Target, a DUF2017 domain-containing protein from Microbacteriaceae: MRVTRAGGEIVLEFADGESDVLRSLVDQYLEVVGSEVGSDPAHERLFPVAYRDDAPAAEEFTRYTRAGLVDRKAANAAQVSLALDEETVRLSPDAAERWLPLLTDLRLVIADRLGIRADDDEIPDTPAGEVYTWLGHLQESIITLLEES
Starting binder, an antibody Fv with heavy and light chains: VH: QVQLQQSGPGLVKPSQTLSLTCGISGDSISGSSVLWNWLRQSPSRGLEWLGRTYYRSRWRNDYAVSMKSRITINPDTSRNQFSLQLNSVTPEDTAVYYCAREEEDLLLGIWVGMDVWGRGTLVTVSS VL: QSVLTQPPSASGTPGQRVTISCSGSSSKSSKFTINWYQQVPGKPPKLLIYYNDKRPSGVSDRFSGSKSGTSASLAISGLQSEDEADYYCEAVQLFSRATVFGGGTKLTVL

Predicted complex (target, then binder):
């Protein structure tokens, strides 16, 4: 892929098949986001425990806020998925900033599948490891352009 | 235990549509880690990949660039099968046609080639 | 438009080690994998090697694969008469899923 700035926008140019892979990852991510707690081990990486106190109200508050977060993650993912219908994606700075949490979430799901727990863990030489690295490059490119103001 | 059973006519006249069906047993056509391929093989062209269908949140297709204008691959979830249609055939489309299961899911770390094949169907394009 | 080149034929005697090469263009970079298939006459292809060097369950460890850059190799050790078959390499691009087969190598066991 190629990430550039044009006219105050961030422009993502995907090579053949890259946008389809990213869309497929977003679709699979939505299945994880919509899953029950404990049904997918990656789920806990996406929804950290908000309270450590052992109080019933804290548990109920966590369940309530999680439903809202599920809706926001799903809405954001749907907008990203729609943008991927084009080989070239043009993002305002605000839209590009919304892509960053999604890319982080995708990498968290893949990290769980690969057994990556720490920042310095070795990335396996596998197709999933290559996609993990590729997502990291995409995210870093967007961050770099957003910081160049 | 996964088996693929091909069916369809072995003789097609030039300019007509070649139509084949691949039935699946022991697996689901809408499986999240599987791709369903059509290929063909002839003495002059060797083994050629034609295209695939697969389910990733929605049904998707990939087609070989050389075939894209003439080919359609459709899933049939109610019959657990998928079809190949190749329009406007010529004698150069004479080949043994195969369907094949491929296992791939980048999120699950699964990447296995075409591990289950149909037995093949010889299709002759002749007047 | 990647092309995979295999020698059209190879031969060996029982007990020998034979290698079959598979070479592609470097224009698509390093983001592809190689699979190998065996085809006995009258049968469909059978997967021997996936993801460069992995063997499916039920495939003999006499078969091994390797990949370096744009070149790949299938090795058959302890050659047996039943290894007489056609062998195809397949390259699969990581993202485009573009799939290309080599022309095949006819292995004769002398």
């Amino acid at each position: 892929m190629r990430v550039t700035r044009a006219g105050g926008e961030i422009v993502l140019e995907f090579a053949d098949g890259e946008s389809d892979v990213l869309r497929s990852l977003v679709d699979q991510y939505l299945e994880v986001v919509g899953s029950e707690v404990g049904s997918d081990p990656a789920h806990e990486r996406l929804f950290p425990v908000a309270y450590r106190d052992d109080a019933p109200a804290a548990e109920e508050f966590t369940r309530y806020t999680r439903a809202g977060l599920v809706d926001r993650k799903a809405a954001n993912a749907a907008q990203v998925s729609l943008a991927l219908d084009e080989e070239t994606v043009r993002l305002s700075p605000d839209a590009a900033e919304r892509w960053l949490p999604l890319l982080t979430d995708l990498r968290l799901v893949i990290a769980d599948r690969l057994g990556i727990r720490a920042d310095d863990d070795e990335i396996p030489d596998t197709p999933a490891g290559e996609v993990y690295t590729w997502l990291g490059h995409l995210q870093e490119s967007i961050i770099t352009l957003l910081e160049e103001s | 235990q996964v088996q693929l059973q091909q069916s369809g006519p072995g003789l097609v006249k030039p300019s007509q549509t070649l139509s084949l069906t691949c039935g699946i047993s022991g697996d689901s056509i809408s499986g999240s880690s599987v791709l369903w391929n059509w290929l063909r093989q002839s003495p002059s062209r060797g083994l050629e990949w034609l295209g695939r269908t697969y389910y990733r949140s929605r049904w998707r297709n990939d087609y070989a660039v050389s075939m894209k204008s003439r080919i359609t691959i459709n899933p049939d979830t109610s019959r657990n099968q998928f079809s190949l249609q190749l329009n406007s055939v010529t004698p150069e489309d004479t080949a043994v046609y195969y369907c094949a299961r491929e296992e791939e899911d980048l999120l699950l770390g699964i990447w296995v080639g075409m591990d289950v094949w149909g037995r093949g169907t010889l299709v002759t394009v002749s007047s | 438009q990647s092309v995979l080149t295999q020698p059209p034929s190879a031969s060996g005697t029982p007990g020998q080690r034979v290698t079959i090469s598979c070479s592609g263009s470097s224009s698509k970079s390093s983001k592809f994998t190689i699979n190998w298939y065996q085809q006995v006459p009258g049968k469909p292809p059978k997967l021997l090697i996936y993801y460069n060097d992995k063997r499916p369950s039920g495939v003999s460890d006499r078969f091994s694969g390797s990949k370096s850059g744009t070149s790949a190799s299938l090795a058959i050790s302890g050659l047996q008469s039943e290894d007489e078959a056609d062998y195809y390499c397949e390259a699969v691009q990581l993202f485009s899923r573009a799939t290309v087969f080599g022309g095949g190598t006819k292995l004769t066991v002398l």

Every structure and every outcome described here is computed; nothing has been measured. Residues are numbered sequentially along each chain as shown, not by an antibody numbering scheme.

The site on the target is mostly helical. Its helices contribute E18, D20, V21, R23, L25, D27, Q28, V109, I110, R113, L114, P127, A128, E130, V131 and W134, and a loop adds D16 and G17. It therefore combines a greasy surface (V21, L25, V109, I110, P127, V131, W134) with acidic residues and two arginines, R23 and R113.

In the starting model, heavy-chain L106, L107, L108 and W111 in CDR-H3 cover much of the greasy surface, with L107 reaching L25, Q28, V109 and I110. Heavy-chain R60 in CDR-H2 forms a salt bridge with D27 but also lies near the like-charged R23. On the light chain, K31 pairs with E130, Y51 and L94 meet P127, F95 sits among G17, E18, V21 and W134, and S96 touches D16.

Each trial applies its swaps to the running best, the best design so far. Swaps are carried forward only when the new design is predicted to be better.

**Trial 1: heavy-chain G109L/light-chain Y51L**

Heavy-chain G109L/light-chain Y51L in the binder is expected to raise affinity for the target by a large margin, so both swaps are carried forward. Heavy-chain G109, in CDR-H3, has only marginal contact with A128; L109 reaches R113. Light-chain Y51, in CDR-L2, contacts D125, T126 and P127 and hydrogen-bonds to the backbone of D125, whereas L51 keeps only P127. Heavy-chain R60 exchanges its salt bridge with D27 for one with D20. A likely contributor is the added side chain at 109, since glycine has almost nothing to offer a neighbor, but the two swaps are not separated.

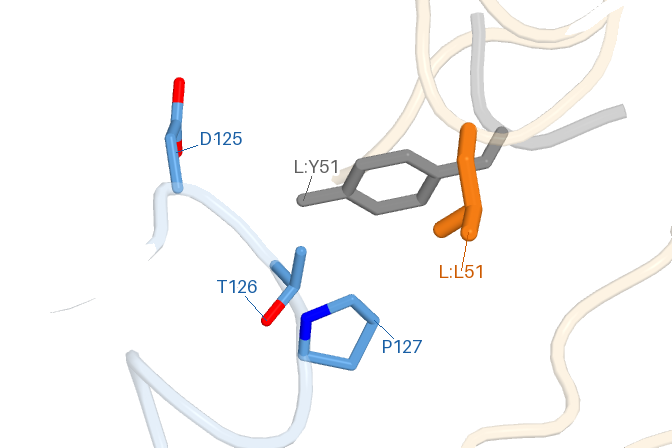
Light-chain Y51L near target residues D125, T126 and P127, with the old side chain in gray, the new one in orange and the target's residues in blue. Only one of the repeated predictions is pictured each time, with dashes for its possible hydrogen bonds; only those that persist from model to model count as bonds in the text.

**Trial 2: light-chain F95R/light-chain S96L**

With light-chain F95R/S96L, the binder is expected to bind far less tightly, and the running best stands. Both residues are in CDR-L3. F95 lies against G17, E18, V21, V131 and W134, while S96 touches D16 and shares a backbone-to-backbone hydrogen bond with it. Neither R95 nor L96 is placed with confidence in the new model, so no replacement contacts can be read from it. A plausible reason is that a charged arginine is a poor substitute for an aromatic ring beside V21, V131 and W134, although S96L may also contribute.

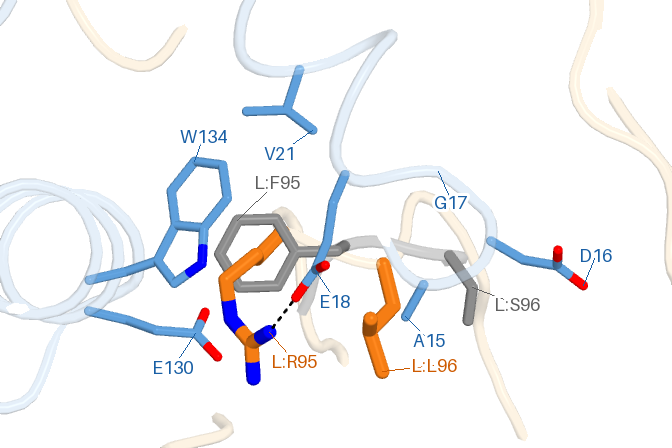
Light-chain F95R and S96L, with target residues A15, D16, G17, E18, V21, E130 and W134.

**Trial 3: heavy-chain S57P/heavy-chain L107V**

The heavy-chain S57P/L107V variant, set against the running best, is predicted to be a much weaker binder of the target, and neither swap is kept. S57, in CDR-H2, hydrogen-bonds to D27; P57 has no side-chain hydroxyl and leaves only slight contact there. In CDR-H3, L107 covers L25, Q28 and V109, while the smaller V107 meets R113 instead. The binder also shifts on the target: L109 moves from R113 to L25 and I110, and L106 loses P127 and V131. The lost hydrogen bond and the shorter side chain may both matter, but their shares cannot be told apart.

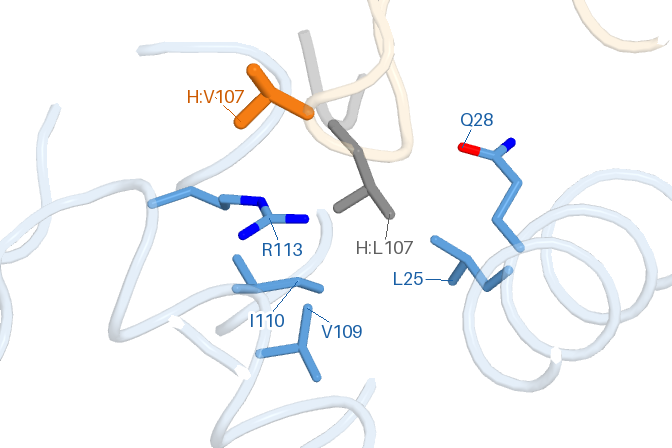
Heavy-chain L107V, with target residues L25, Q28, V109, I110 and R113.

**Trial 4: heavy-chain W111I/light-chain S96Y**

The heavy-chain W111I/light-chain S96Y form of the binder is predicted to grip the target far less tightly, so the running best is unchanged. Heavy-chain W111 rests on P127, a contact that I111 almost loses. Light-chain S96 touches D16 and shares a backbone hydrogen bond with it; Y96 keeps only a trace of this. Heavy-chain L106 also loses P127 and V131, and heavy-chain D62 comes near the like-charged D20. Isoleucine is smaller than tryptophan and not aromatic, which may explain the weaker cover over P127, though the tyrosine could be equally to blame.

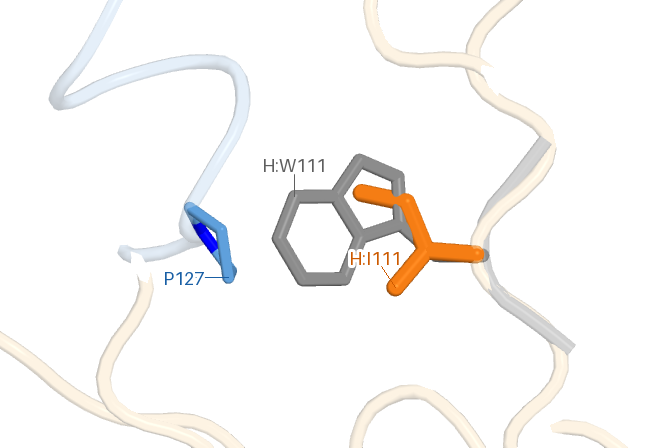
Heavy-chain W111I near target residue P127, with the old binder laid onto the new pose.

**Trial 5: light-chain L51Y/light-chain L94V**

If light-chain L51Y/L94V is tested, it should come out behind the running best, and neither swap is adopted. L51 contacts P127; Y51 only grazes T126, P127 and A128. In CDR-L3, L94 meets P127 and E130, while V94 meets P127 alone. The binder shifts, and the backbones of heavy-chain L106 and L107 gain hydrogen bonds to Q28, but L106 gives up P127 and V131. The lost greasy contacts may outweigh the new hydrogen bonds. This trial alone does not show which swap is responsible.

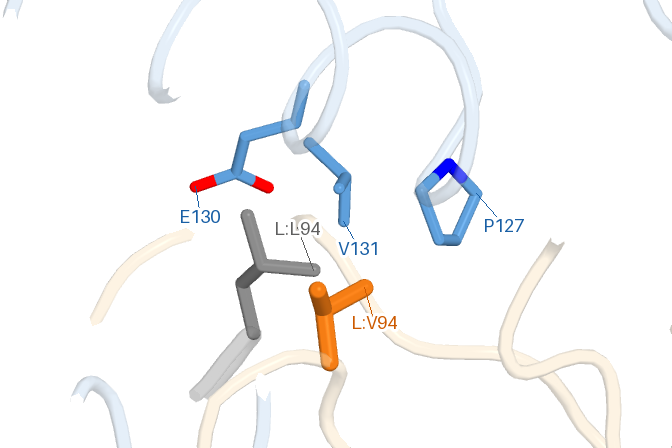
Light-chain L94V, with target residues P127, E130 and V131.

**Trial 6: light-chain S30G/light-chain L94V**

Annotation for light-chain S30G/L94V: probably a better binder. Both swaps join the running best. Residue 30, in CDR-L1, has no steady contact with the target as serine or as glycine. V94 touches P127 and E130, just as L94 does. Elsewhere, heavy-chain L106 gains I110 and loses P127, and light-chain F95 loses G17. These modest changes do not clearly explain the gain. The trial does show that V94 can belong to an improved design, so its presence in Trial 5 need not be what weakens that variant.

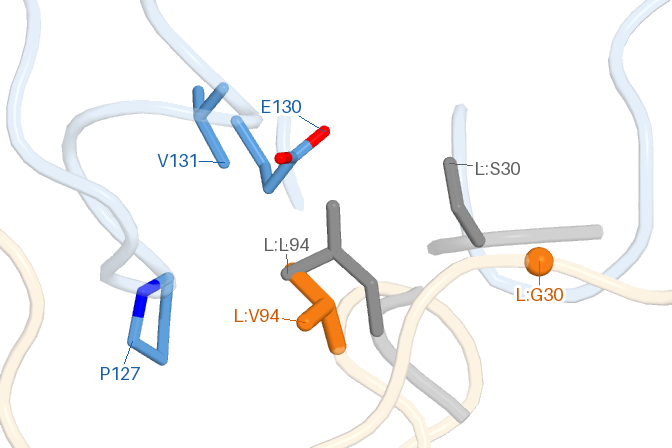
Light-chain S30G and L94V, with target residues P127, E130 and V131.

**Trial 7: heavy-chain L108I/light-chain S96T**

Heavy-chain L108I/light-chain S96T in the binder is expected to lower affinity for the target by a large margin, and it is set aside. L108, in CDR-H3, has no steady contact in the running best. I108 gains R113 and a backbone-to-backbone hydrogen bond with A128. T96 still touches D16, as S96 does. The losses are nearby: heavy-chain D105 no longer hydrogen-bonds to Q28, and L106 leaves I110 and V131. The new contacts at 108 may come at the cost of better ones beside it.

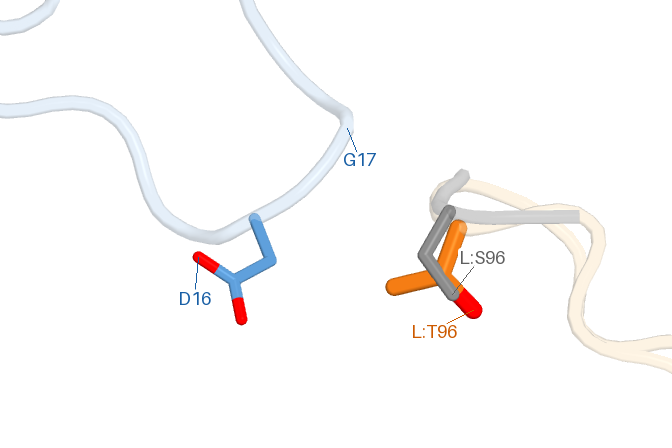
Light-chain S96T, with target residues D16 and G17.

**Trial 8: heavy-chain L108I/light-chain K28S**

With heavy-chain L108I/light-chain K28S, the binder is expected to bind far less tightly, and the running best remains in place. I108 again gains R113. Light-chain residue 28, in CDR-L1, has no steady contact before or after the swap. The binder shifts, heavy-chain L107 also turns to R113, and the D105 hydrogen bond to Q28 disappears along with L106's contacts to I110 and V131. The same losses occur in Trial 7 with a different partner, which casts suspicion on I108 without isolating it.

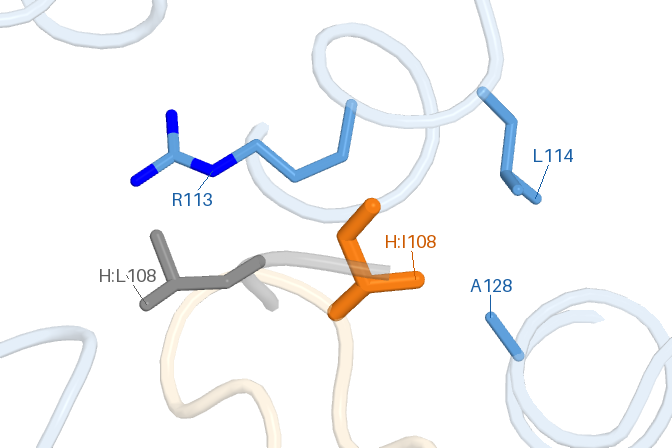
Heavy-chain L108I, with target residues R113, L114 and A128.

**Trial 9: heavy-chain L106P/heavy-chain L108I**

The heavy-chain L106P/L108I variant, set against the running best, is predicted to be a much weaker binder of the target, and it is not carried forward. L106 lies against I110, A128 and V131; the new contact listed for P106 is a backbone hydrogen bond to Q28. This time I108 has no steady contact. As the binder shifts, L107 gives up L25 and V109 for R113, and D105 loses its hydrogen bond to Q28. Proline has a smaller greasy side chain than leucine, which may leave this surface less well covered.

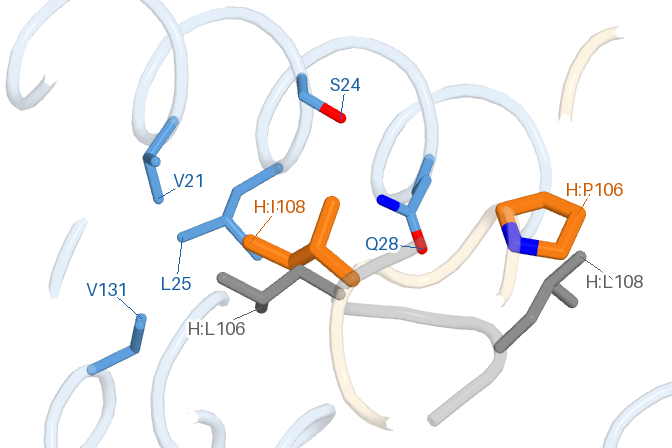
Heavy-chain L106P and L108I, with target residues V21, S24, L25, Q28 and V131 and the old binder laid onto the new pose.

**Trial 10: heavy-chain L108I/light-chain L51Y**

The heavy-chain L108I/light-chain L51Y form is predicted to grip the target far less tightly, so neither swap is retained. I108 meets R113, and Y51 still touches P127, as L51 does. Heavy-chain D105 again loses Q28, and L106 again loses I110 and V131. The direct contacts at the two swapped positions look no poorer than before, so the likelier cause is the disturbance around them in CDR-H3.

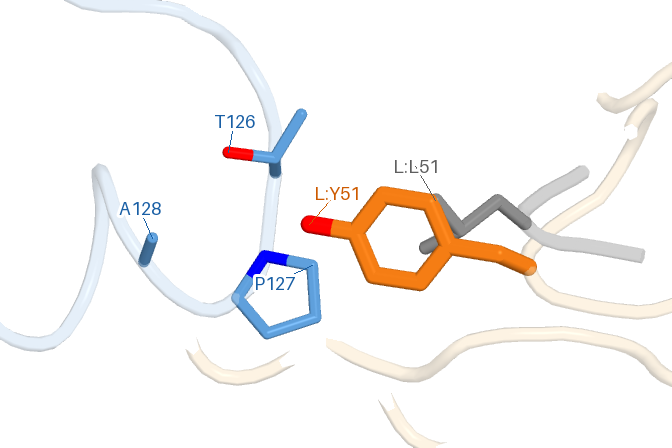
Light-chain L51Y, with target residues T126, P127 and A128.

**Trial 11: heavy-chain L106P/light-chain S96T**

If heavy-chain L106P/light-chain S96T is tested, it should come out far behind the running best, which stays as it is. L106 covers I110, A128 and V131, whereas P106 meets V21 and L25. T96 keeps the contact with D16. Several contacts are gained: heavy-chain L107 with Y29, L109 with A128, and light-chain F95 with E130. They do not rescue the prediction. The smaller proline, losing its leucine's three neighbors, is a reasonable suspect.

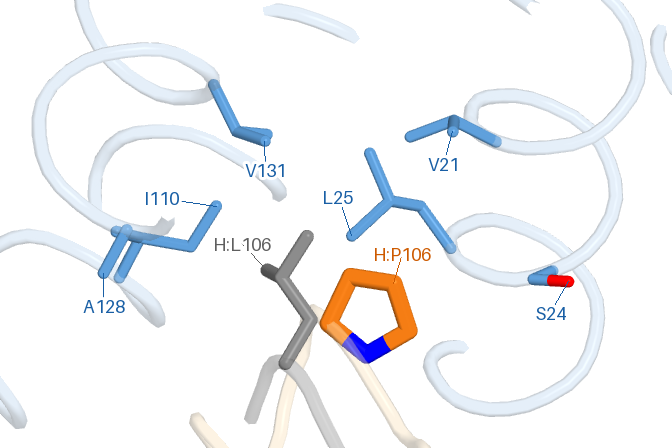
Heavy-chain L106P, with target residues V21, S24, L25, I110, A128 and V131.

**Trial 12: heavy-chain R60H/light-chain L51M**

Annotation for heavy-chain R60H/light-chain L51M: probably a worse binder. The running best is kept. R60 sits close to the like-charged R23, and H60 appears to improve on this by touching R23 and D27 and hydrogen-bonding to D27. But M51 has no steady contact where L51 meets P127. The binder shifts, S57 loses its hydrogen bond to D27, and L106 leaves I110 and V131. The local gain at residue 60 may simply be too small to offset losses elsewhere.

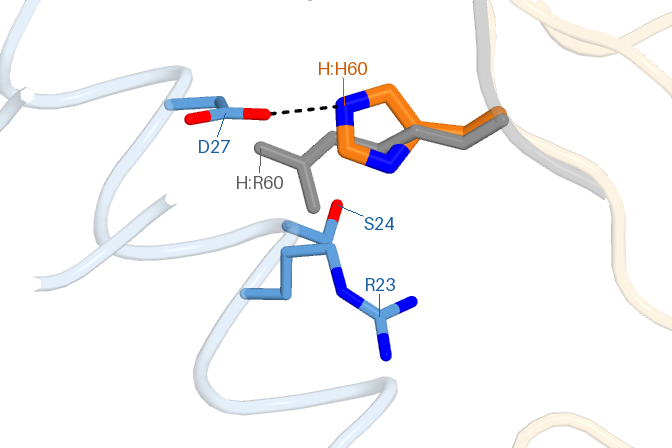
Heavy-chain R60H, with target residues R23, S24 and D27 and the old binder laid onto the new pose.

**Trial 13: heavy-chain V34I/heavy-chain W111P**

Heavy-chain V34I/W111P in the binder is expected to lower affinity for the target, and both swaps are dropped. Residue 34, in CDR-H1, has no steady contact either way. W111 covers P127 and A128, while P111 touches nothing steadily. The shifted binder gains a salt bridge from R56 to D20 and backbone hydrogen bonds from L106 to S24 and Q28, but loses S57 to D27, D105 to Q28, and L106 to I110. Losing the large aromatic side chain at 111 is a likely part of the cause.

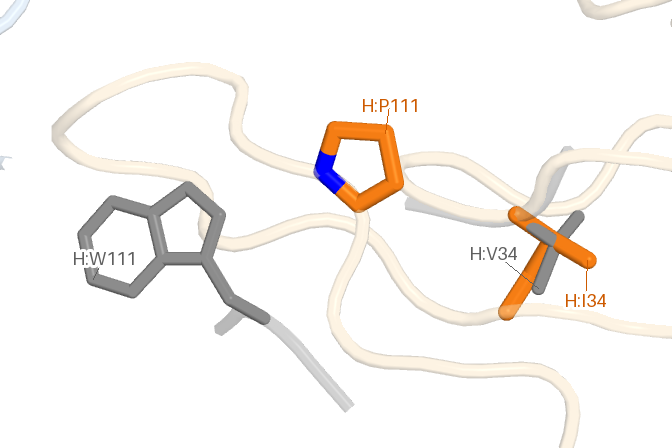
Heavy-chain V34I and W111P, with the old binder laid onto the new pose and no target residue close enough to be drawn.

**Trial 14: heavy-chain L106P/heavy-chain I110L**

With heavy-chain L106P/I110L, the binder is expected to bind less tightly, and the running best is unchanged. P106 again exchanges the target's I110, A128 and V131 for V21 and L25. The binder's own residue 110 has no steady contact as isoleucine or leucine. Heavy-chain R58 gains a salt bridge with D85, and L107 gains Y29, yet the prediction still falls. As in Trial 11, the smaller proline may cover the surface less well.

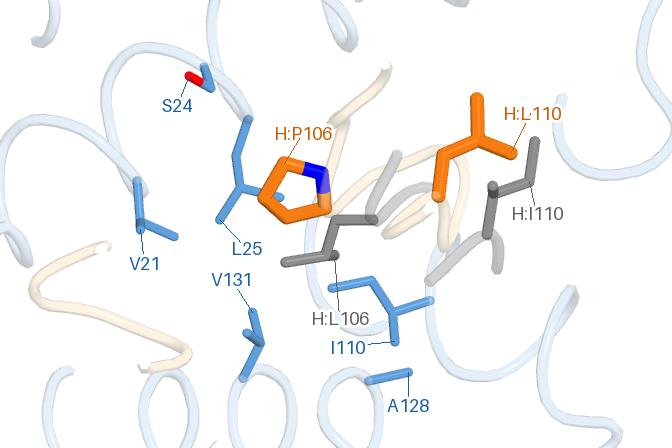
Heavy-chain L106P and I110L, with target residues V21, S24, L25, I110, A128 and V131.

**Trial 15: heavy-chain V34I/heavy-chain L108I**

The heavy-chain V34I/L108I variant, set against the running best, is predicted to be a much weaker binder of the target, and it goes no further. Residue 34 remains without steady contact. I108 gains R113, and the backbone of L107 gains a hydrogen bond to Q28. Against that, D105 loses its hydrogen bond to Q28, and L106 loses I110 and V131. Leucine and isoleucine are alike in size and polarity, so simple chemistry does not explain the size of the drop; the neighboring losses are the better clue.

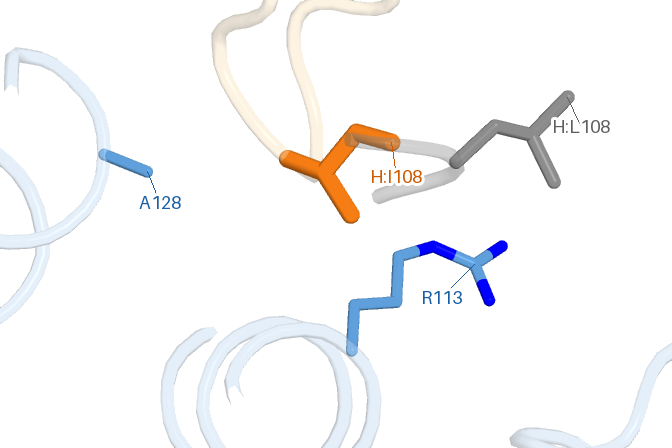
Heavy-chain L108I, with target residues R113 and A128 and the old binder laid onto the new pose.

**Trial 16: heavy-chain L109D/heavy-chain W111F**

The heavy-chain L109D/W111F form is predicted to grip the target less tightly, so neither swap is carried forward. L109 lies against R113 and L114; D109 keeps L114 and hydrogen-bonds to T126. W111 covers P127 and A128, while F111 keeps only P127. The hydrogen bonds from S57 to D27 and from D105 to Q28 are both lost. Phenylalanine is aromatic but smaller than tryptophan, which may account for the reduced cover, although L109D could matter as much.

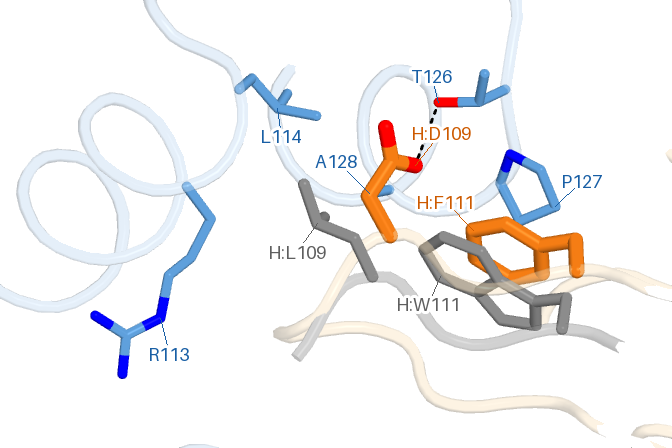
Heavy-chain L109D and W111F, with target residues R113, L114, T126, P127 and A128.

**The overall best and what this target wants**

The overall best is the design from Trial 6, which carries heavy-chain G109L and light-chain S30G, Y51L and L94V. It is predicted to bind far better than the starting design.

Best design: VH: QVQLQQSGPGLVKPSQTLSLTCGISGDSISGSSVLWNWLRQSPSRGLEWLGRTYYRSRWRNDYAVSMKSRITINPDTSRNQFSLQLNSVTPEDTAVYYCAREEEDLLLLIWVGMDVWGRGTLVTVSS VL: QSVLTQPPSASGTPGQRVTISCSGSSSKSGKFTINWYQQVPGKPPKLLIYLNDKRPSGVSDRFSGSKSGTSASLAISGLQSEDEADYYCEAVQVFSRATVFGGGTKLTVL

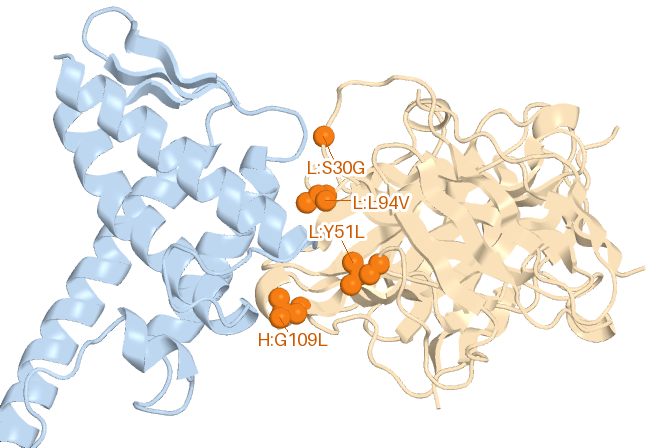
The whole complex of the best design, target in pale blue and binder in pale orange, with the side chains that differ from the start shown as orange spheres.

The predictions favor a binder whose heavy-chain CDR-H3 lays greasy side chains over the target's helices. Position 106 wants leucine, against I110, A128 and V131; proline there is in a losing design all three times. Position 107 also appears to want leucine, for L25, Q28, V109 and I110, though valine is tried only once and alongside S57P. Leucine at 109 is in both improved designs and reaches R113 and L114. Position 111 favors tryptophan over P127 and A128, as isoleucine, proline and phenylalanine all appear in weaker variants. Position 108 is best left as leucine: isoleucine is in five losing pairs, usually gaining R113 while its neighbors lose contact.

Polar contacts support this core. Heavy-chain S57 with D27 and D105 with Q28 are worth preserving, since several weaker variants lack one or both. An extra hydrogen bond or salt bridge elsewhere does not reliably compensate.

On the light chain, an aromatic residue at 95 suits the surface formed by E18, V21, V131 and W134, and arginine looks like a poor choice. A small serine at 96 suits D16; leucine, tyrosine and threonine all appear only in losing pairs. Leucine at 51, against P127, is favored over tyrosine and methionine, while valine is acceptable at 94. Almost every trial changes two positions together, and none isolates a swap, so these are preferences to test, not settled rules.